The target, a bacterial 6-carboxy-5,6,7,8-tetrahydropterin synthase: MSTRIFRLTVDDHIMIAHSLQSPFFGPAQGLHGATLSIHATFERAGLDEHGVVMDIGEATGLLDQALAPLRYANLDERPEFEGTYSTTEKVIEHIAETLTSQLPEGHGLRALEVEAEEHPRARAEVRVELV

The starting binder, a 79-residue helical miniprotein: GKSEEEKEKEEFKAFLEAAKKYAVEQGENSDDISELYEKIMELAGEKGEFKVYFKKLLKAKSPEEAIKIAEKILKELEQ

Folding the sequences together gives this model.
Amino acid sequence: MSTRIFRLTVDDHIMIAHSLQSPFFGPAQGLHGATLSIHATFERAGLDEHGVVMDIGEATGLLDQALAPLRYANLDERPEFEGTYSTTEKVIEHIAETLTSQLPEGHGLRALEVEAEEHPRARAEVRVELV
Amino acid sequence: GKSEEEKEKEEFKAFLEAAKKYAVEQGENSDDISELYEKIMELAGEKGEFKVYFKKLLKAKSPEEAIKIAEKILKELEQ
Repeated sequence: MSTRIFRLTVDDHIMIAHSLQSPFFGPAQGLHGATLSIHATFERAGLDEHGVVMDIGEATGLLDQALAPLRYANLDERPEFEGTYSTTEKVIEHIAETLTSQLPEGHGLRALEVEAEEHPRARAEVRVELV
Repeated sequence: GKSEEEKEKEEFKAFLEAAKKYAVEQGENSDDISELYEKIMELAGEKGEFKVYFKKLLKAKSPEEAIKIAEKILKELEQ
């Protein structure tokens, strides 16, 4: 019986351009660029038959695949964000949805989390419960 | 609206500005990056070739790669 929770985090980053066209956002209403440092965490109760949460190469590849459409993208023109503001929170929500959809059958994970920081002193995150 | 060239120039500026901010946060010299950016904008504008160089820069997978590509672009433009 295992009561230990194990987490594997892989990192990447993207550059986007976007505008948040509401008076609420002040200067961010104009088109501007942002670099988002992205952390994807995969969480498992116990370890698999190979003693891991997930193969690190697979985890890195899933993140790269999920980020690929967003790299150097103008989010104002992306259908994924149509009808909403492309805030950091909405971006990581989309990334988390993509990662969830790409998980292999029988992955054994209990949750995944996506965190983004645009600035070293502030970060946003979303958690998806898989069980 | 804006012309397609105007829009592309704004997007290019946005991405270079983001690359500069990221490089400064990683300890790189922001003045060198700013100088590189300004030279590329000037020379590509004189040739009317923003789209050509913008597409090359979009192939970068990281800010560091984008800077390396920009350096190659500048060397090509100065020949």

The site on the target spanned strand residues H13, M15 to A17, H32 to S37 and E117, loop residues including Y72 to N74, E118 and P120, and the helical E77. The binder met it mainly with helix 1. All structures and outcomes here came from computational prediction and may not match real binding.

The first mutant combined E4K and K21N in binder helix 1 with F54L and L58K in helix 3. Of the old residues, only L58 had a steady contact, with the target's Y72. The interaction was predicted to gain strength over the starting design, making this the incumbent. None of the new side chains held a steady contact, but the pose shifted and the binder's K39 reached Y72. No single replacement could be credited.

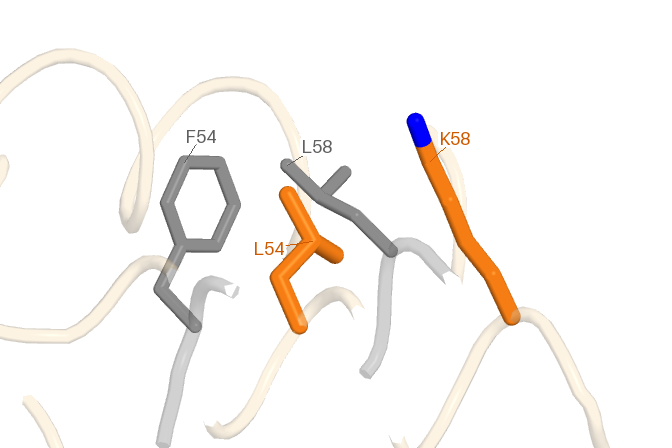
L58K and F54L, with the old binder overlaid on the new pose and no target residue near enough to draw; close-ups show old side chains in gray, new ones in orange and target residues in blue. In every panel, a dashed line is a polar contact in that particular model; the text follows the consensus of the predictions, so the two can differ.

E25R replaced a helix 1 glutamate that grazed the target's E118, H119 and P120. It left predicted binding about as it was and was not kept. The arginine hydrogen-bonded to S37 and the backbone of T35 and E118, and the binder's E17 bonded to the backbone of G33. Its E11 stopped packing against N74, however, which may have offset the gains.

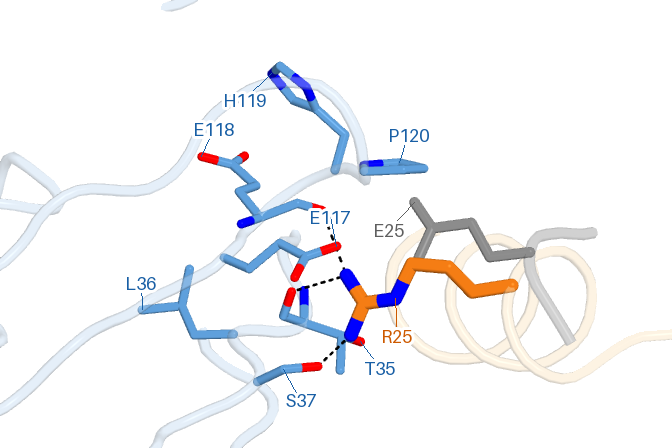
E25R with target residues T35 to S37 and E117 to P120.

S62T changed a binder loop residue with no lasting target contact. The predicted effect was negligible, and the incumbent stayed. Threonine made no steady contact either.

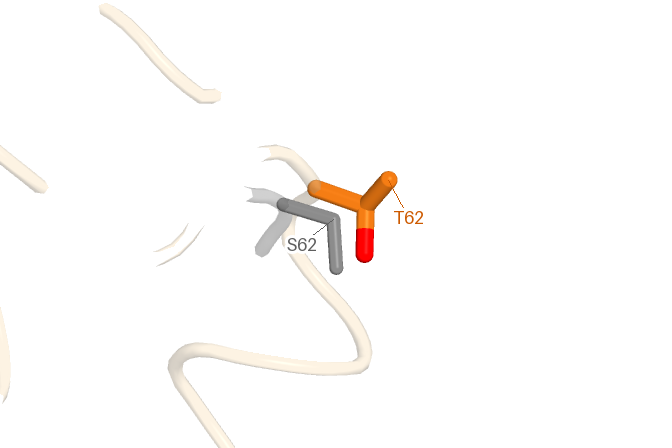
S62T, with no target residue close enough to show.

F15V shrank the helix 1 side chain that rested against the target's I16, A17, Y72 and A73. The modelled interaction lost a great deal of strength, and the binder could no longer be placed reliably. Valine was probably too short to span the strand and loop as the aromatic ring had.

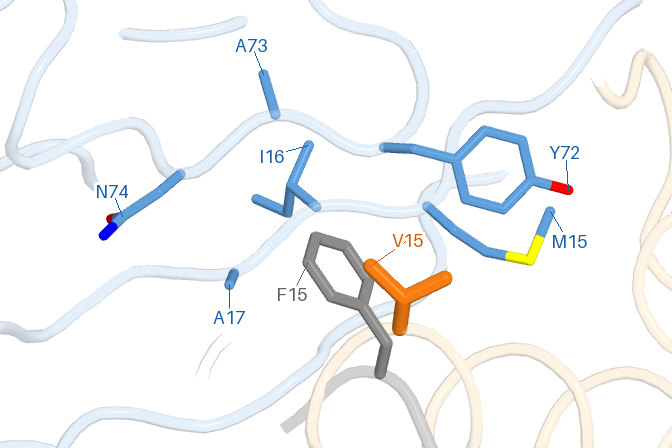
F15V with the target's M15 to A17 and Y72 to N74.

E5K reversed a charge early in helix 1, where the glutamate had no steady partner on the target. Predicted binding was essentially unchanged, and the replacement was dropped. The lysine found no partner either.

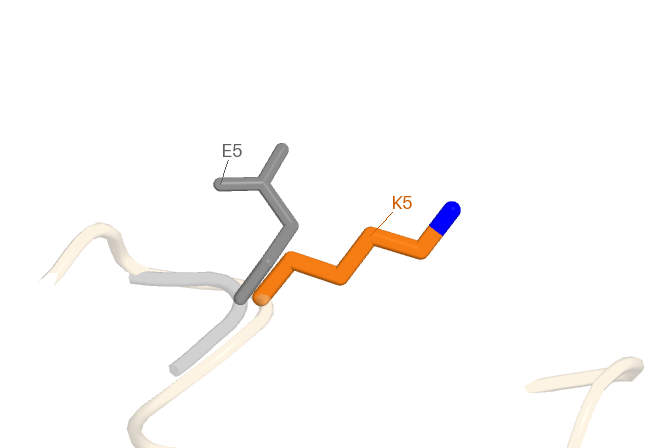
E5K, with no target residue within drawing range.

A14R, F15I, A18Q and E25R came together in helix 1. A14 had lain against the target's H32, F15 against I16, A17, Y72 and A73, and A18 against M15, G33 and A34, while E25 skimmed E118 to P120. The set was predicted to be highly unfavorable, with no dependable pose. Enlarging the alanines or losing the ring could each have been responsible.

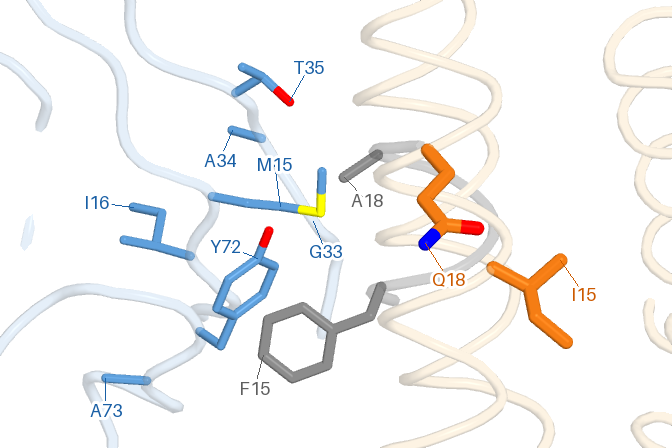
A18Q and F15I overlaid on the earlier pose, with the target's M15, I16, G33 to T35, Y72 and A73.

The next mutant carried A14N, A18L, A19L and E25M. It altered the same two alanines and glutamate, plus A19, which brushed the target's M15. The computed interaction was weaker than the incumbent's, and its pose was uncertain. F15 was intact this time, so crowding at the alanines was plausible, though unproven.

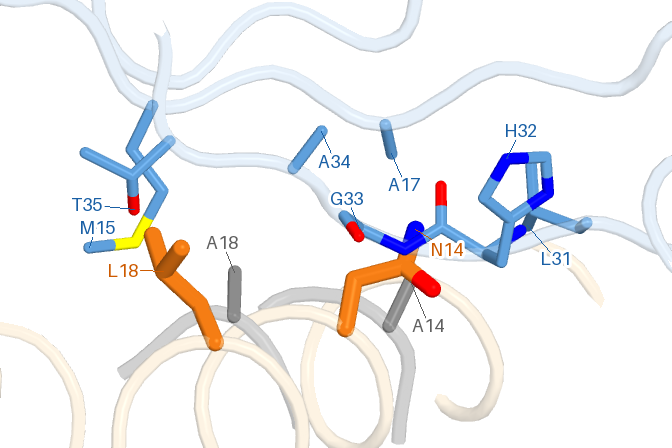
A18L and A14N overlaid on the earlier pose, with the target's M15, A17 and L31 to T35.

E11L, A14M, E25Q and L36F followed. Besides changing A14 over H32 and E25 near P120, they replaced E11, which hydrogen-bonded to and leaned on the target's N74, and L36, which met M15 from helix 2. Predicted binding weakened sharply, and no clear pose emerged. Leucine could not supply E11's side-chain hydrogen bond, but the added bulk elsewhere may also have mattered.

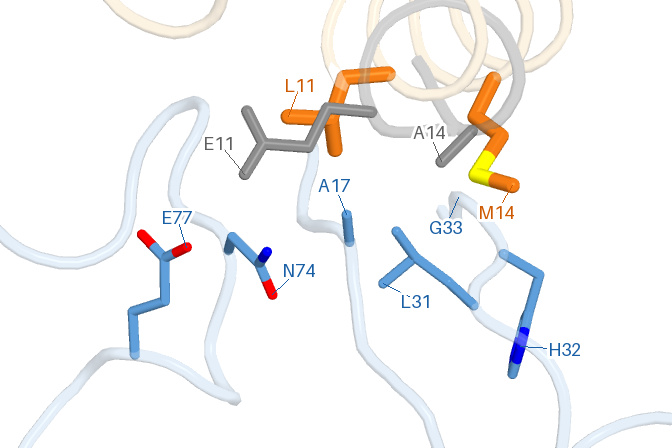
A14M and E11L with the target's A17, L31 to G33, N74 and E77.

A14G removed just the methyl group that sat against the target's H32. The prediction was unfavorable, with the binder's placement in doubt. Glycine likely both gave up that packing and loosened the helix.

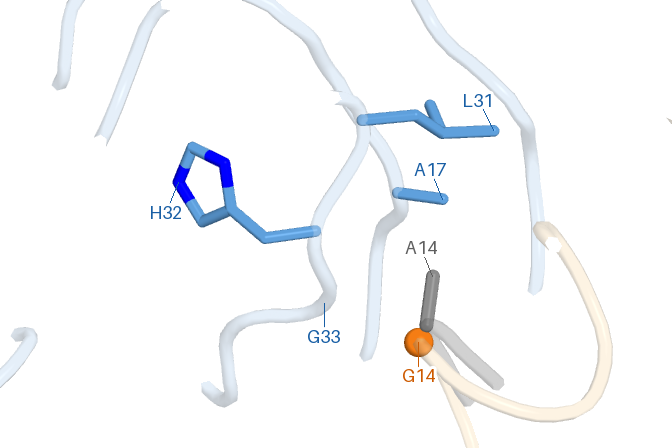
A14G with the target's A17 and L31 to G33.

D32E lengthened a helix 2 side chain that had no steady target contact. The predicted interaction gained greatly in strength, and this mutant became the incumbent. E32 made no steady contact itself. Elsewhere, the binder's E17 hydrogen-bonded to the backbone of G33, K58 took over from K39 against Y72, P63 settled on H13, and F15 let go of A73. Glutamate suits helices better than aspartate and may have steadied the fold, but the contacts did not clearly explain so large a gain.

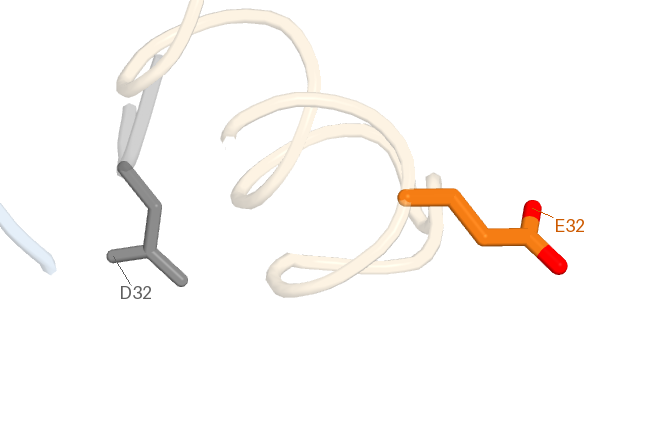
D32E, with the old binder overlaid on the new pose and no target residue near enough to draw.

A18R put a long, charged side chain where alanine had nestled against the target's M15, G33 and A34 and made a backbone hydrogen bond to T35. It severely weakened predicted binding and left no trustworthy pose. The helix apparently ran too close to the strand to accommodate it.

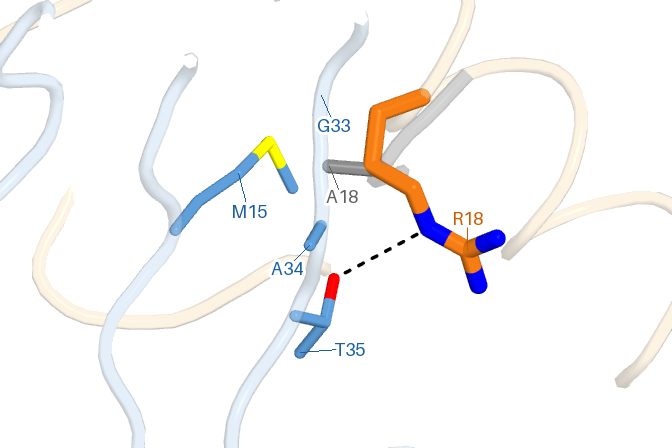
A18R with the target's M15 and G33 to T35.

A14Y swapped the methyl group facing the target's H32 for an aromatic ring. It was computed to be very unfavorable, again without a reliable pose. Together with A14G, this suggested a space that needed filling but had room for little more than alanine.

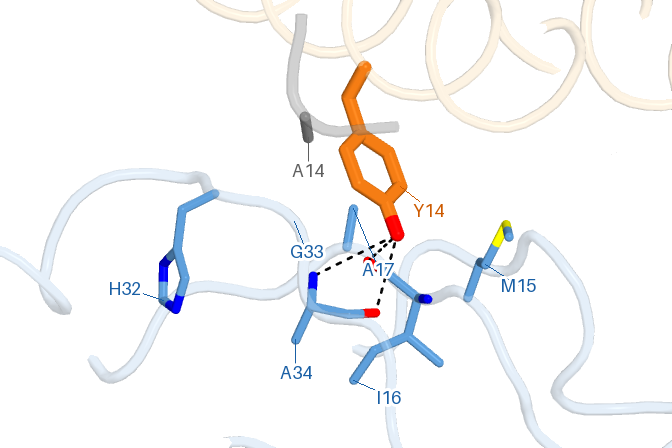
A14Y with the target's M15 to A17 and H32 to A34.

Another mutant combined A14L, N21Y, E25Q and L57G. On the target, A14 had contacted H32 and E25 had contacted P120, while N21 lightly touched G33 and helix 3's L57 grazed Y72. The modelled interaction fell far below the incumbent's, and the pose was unresolved. A bulky residue at 14 fitted the earlier pattern, though a glycine in helix 3 could also have hurt.

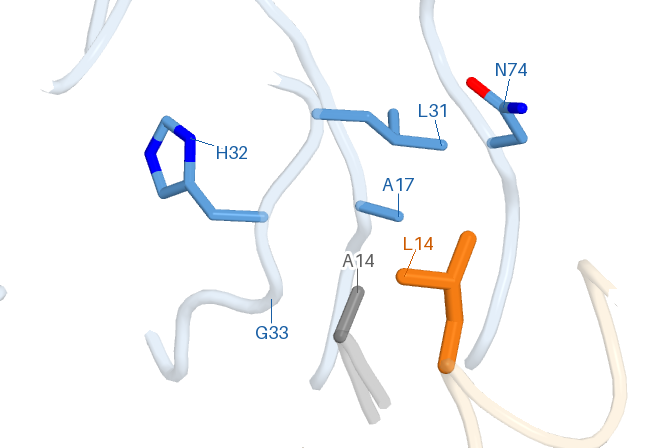
A14L with the target's A17, L31 to G33 and N74.

E11K reversed the charge of the binder glutamate that hydrogen-bonded to and packed against N74, close to the target's likewise negative E77. It weakened predicted binding. The lysine did form a salt bridge with E77, and F15 regained A73, but the N74 contacts disappeared, as did P63's contact with M15. The hold on N74 seemed to be worth more than the new charge pair.

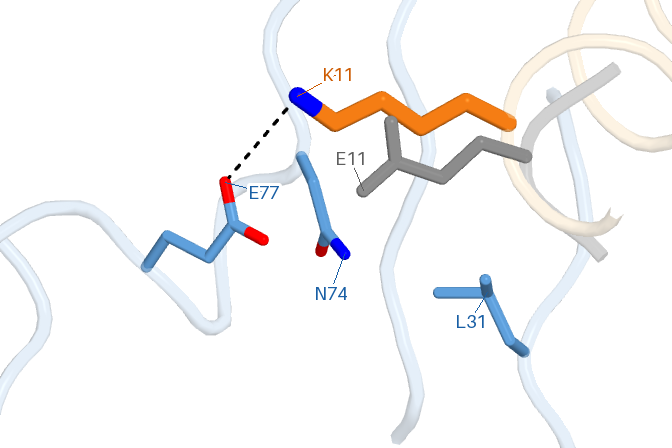
E11K with the target's L31, N74 and E77.

A66V enlarged a helix 4 alanine that lay against the target's M15. The predicted effect was strongly unfavorable. Valine kept no steady target contact, perhaps because its branched side chain disturbed the helix or its seating.

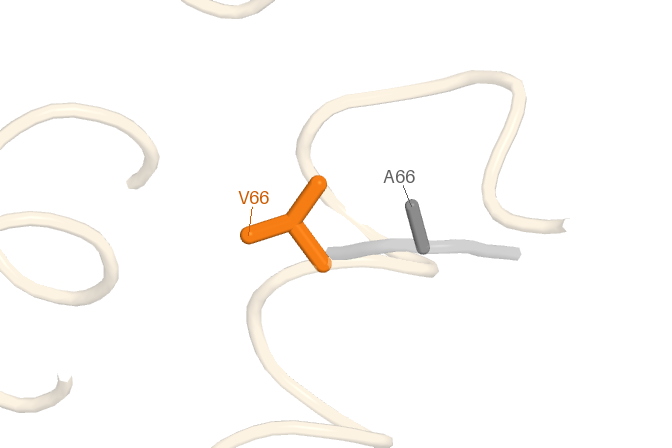
A66V, with the old binder overlaid on the new pose and no target residue close enough to show.

E25R then returned on the incumbent carrying D32E, where E25 rested against the target's P120. The predicted interaction gained strength, and the replacement was kept. Arginine retained the P120 contact and hydrogen-bonded to S37 and the backbone of T35 and E117. The binder's N21 also bonded to the backbone of T35, while P63 lost M15. Arginine's reach and hydrogen-bond donors suited these exposed backbone groups, and its earlier neutral result suggested that the benefit depended on how the binder was seated.

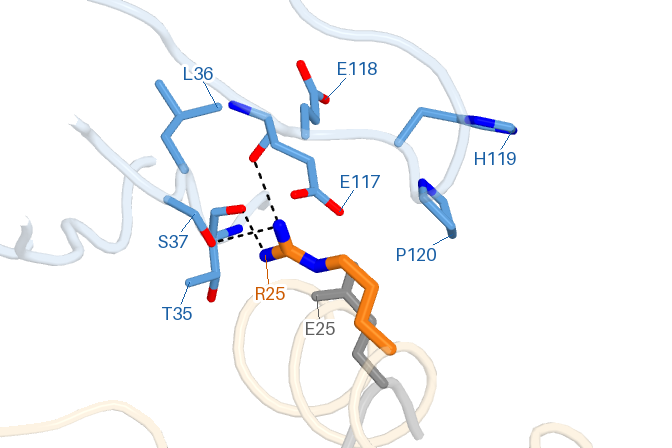
E25R among the target's T35 to S37 and E117 to P120.

F15V, A18E, S62M and A66E were tried together. Binder residues F15, A18 and A66 had all met the target's M15, with F15 also covering I16, A17 and Y72, and A18 covering G33 to T35. S62 had only brushed Y72. Predicted binding weakened drastically, with no credible pose. F15V had already been costly alone, and the new glutamates probably put charge into tight, largely nonpolar spaces.

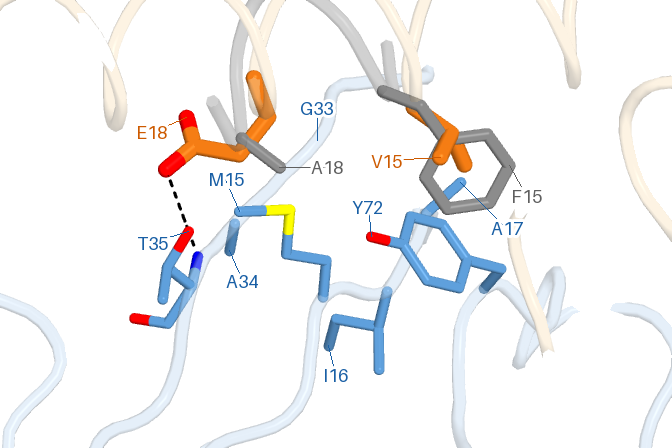
A18E and F15V with the target's M15 to A17, G33 to T35 and Y72.

The best design carried E4K, K21N, E25R, D32E, F54L and L58K. Its interface was confidently modelled, and it was predicted to bind far better than the start: GKSKEEKEKEEFKAFLEAAKNYAVRQGENSDEISELYEKIMELAGEKGEFKVYLKKLKKAKSPEEAIKIAEKILKELEQ

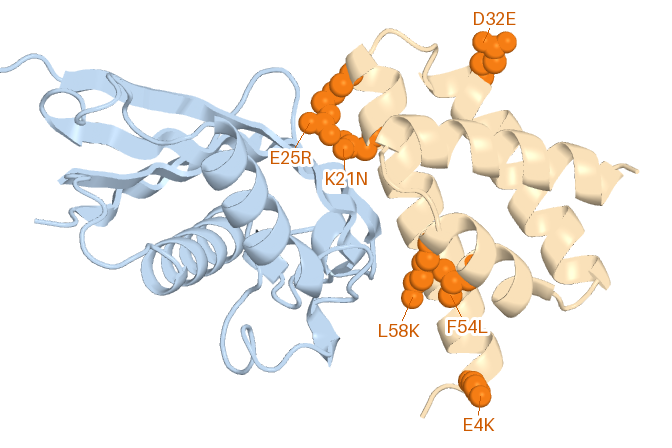
The final complex, with the target in pale blue, the binder in pale orange and side chains that differ from the start as orange spheres.

For this target, the predictions favor a closely seated helix 1, with alanine at binder position 14 against H32, alanine at 18 against M15, G33 and A34, and a large aromatic side chain at 15 spanning M15 to A17 and Y72. Around that core they favor polar partners: glutamate at 11 for N74 and, with glutamate at binder position 32, arginine at 25 for S37 and the nearby backbone. The binder's E17 and N21 added bonds to the target's backbone, Y22 and P63 covered H13 and T35, K58 and A60 held Y72, and the small A66 fitted against M15.

The predictions argue against added bulk at binder positions 14, 18 and 66, glycine at 14, a smaller side chain at 15, and trading the N74 hydrogen bond for a salt bridge to E77.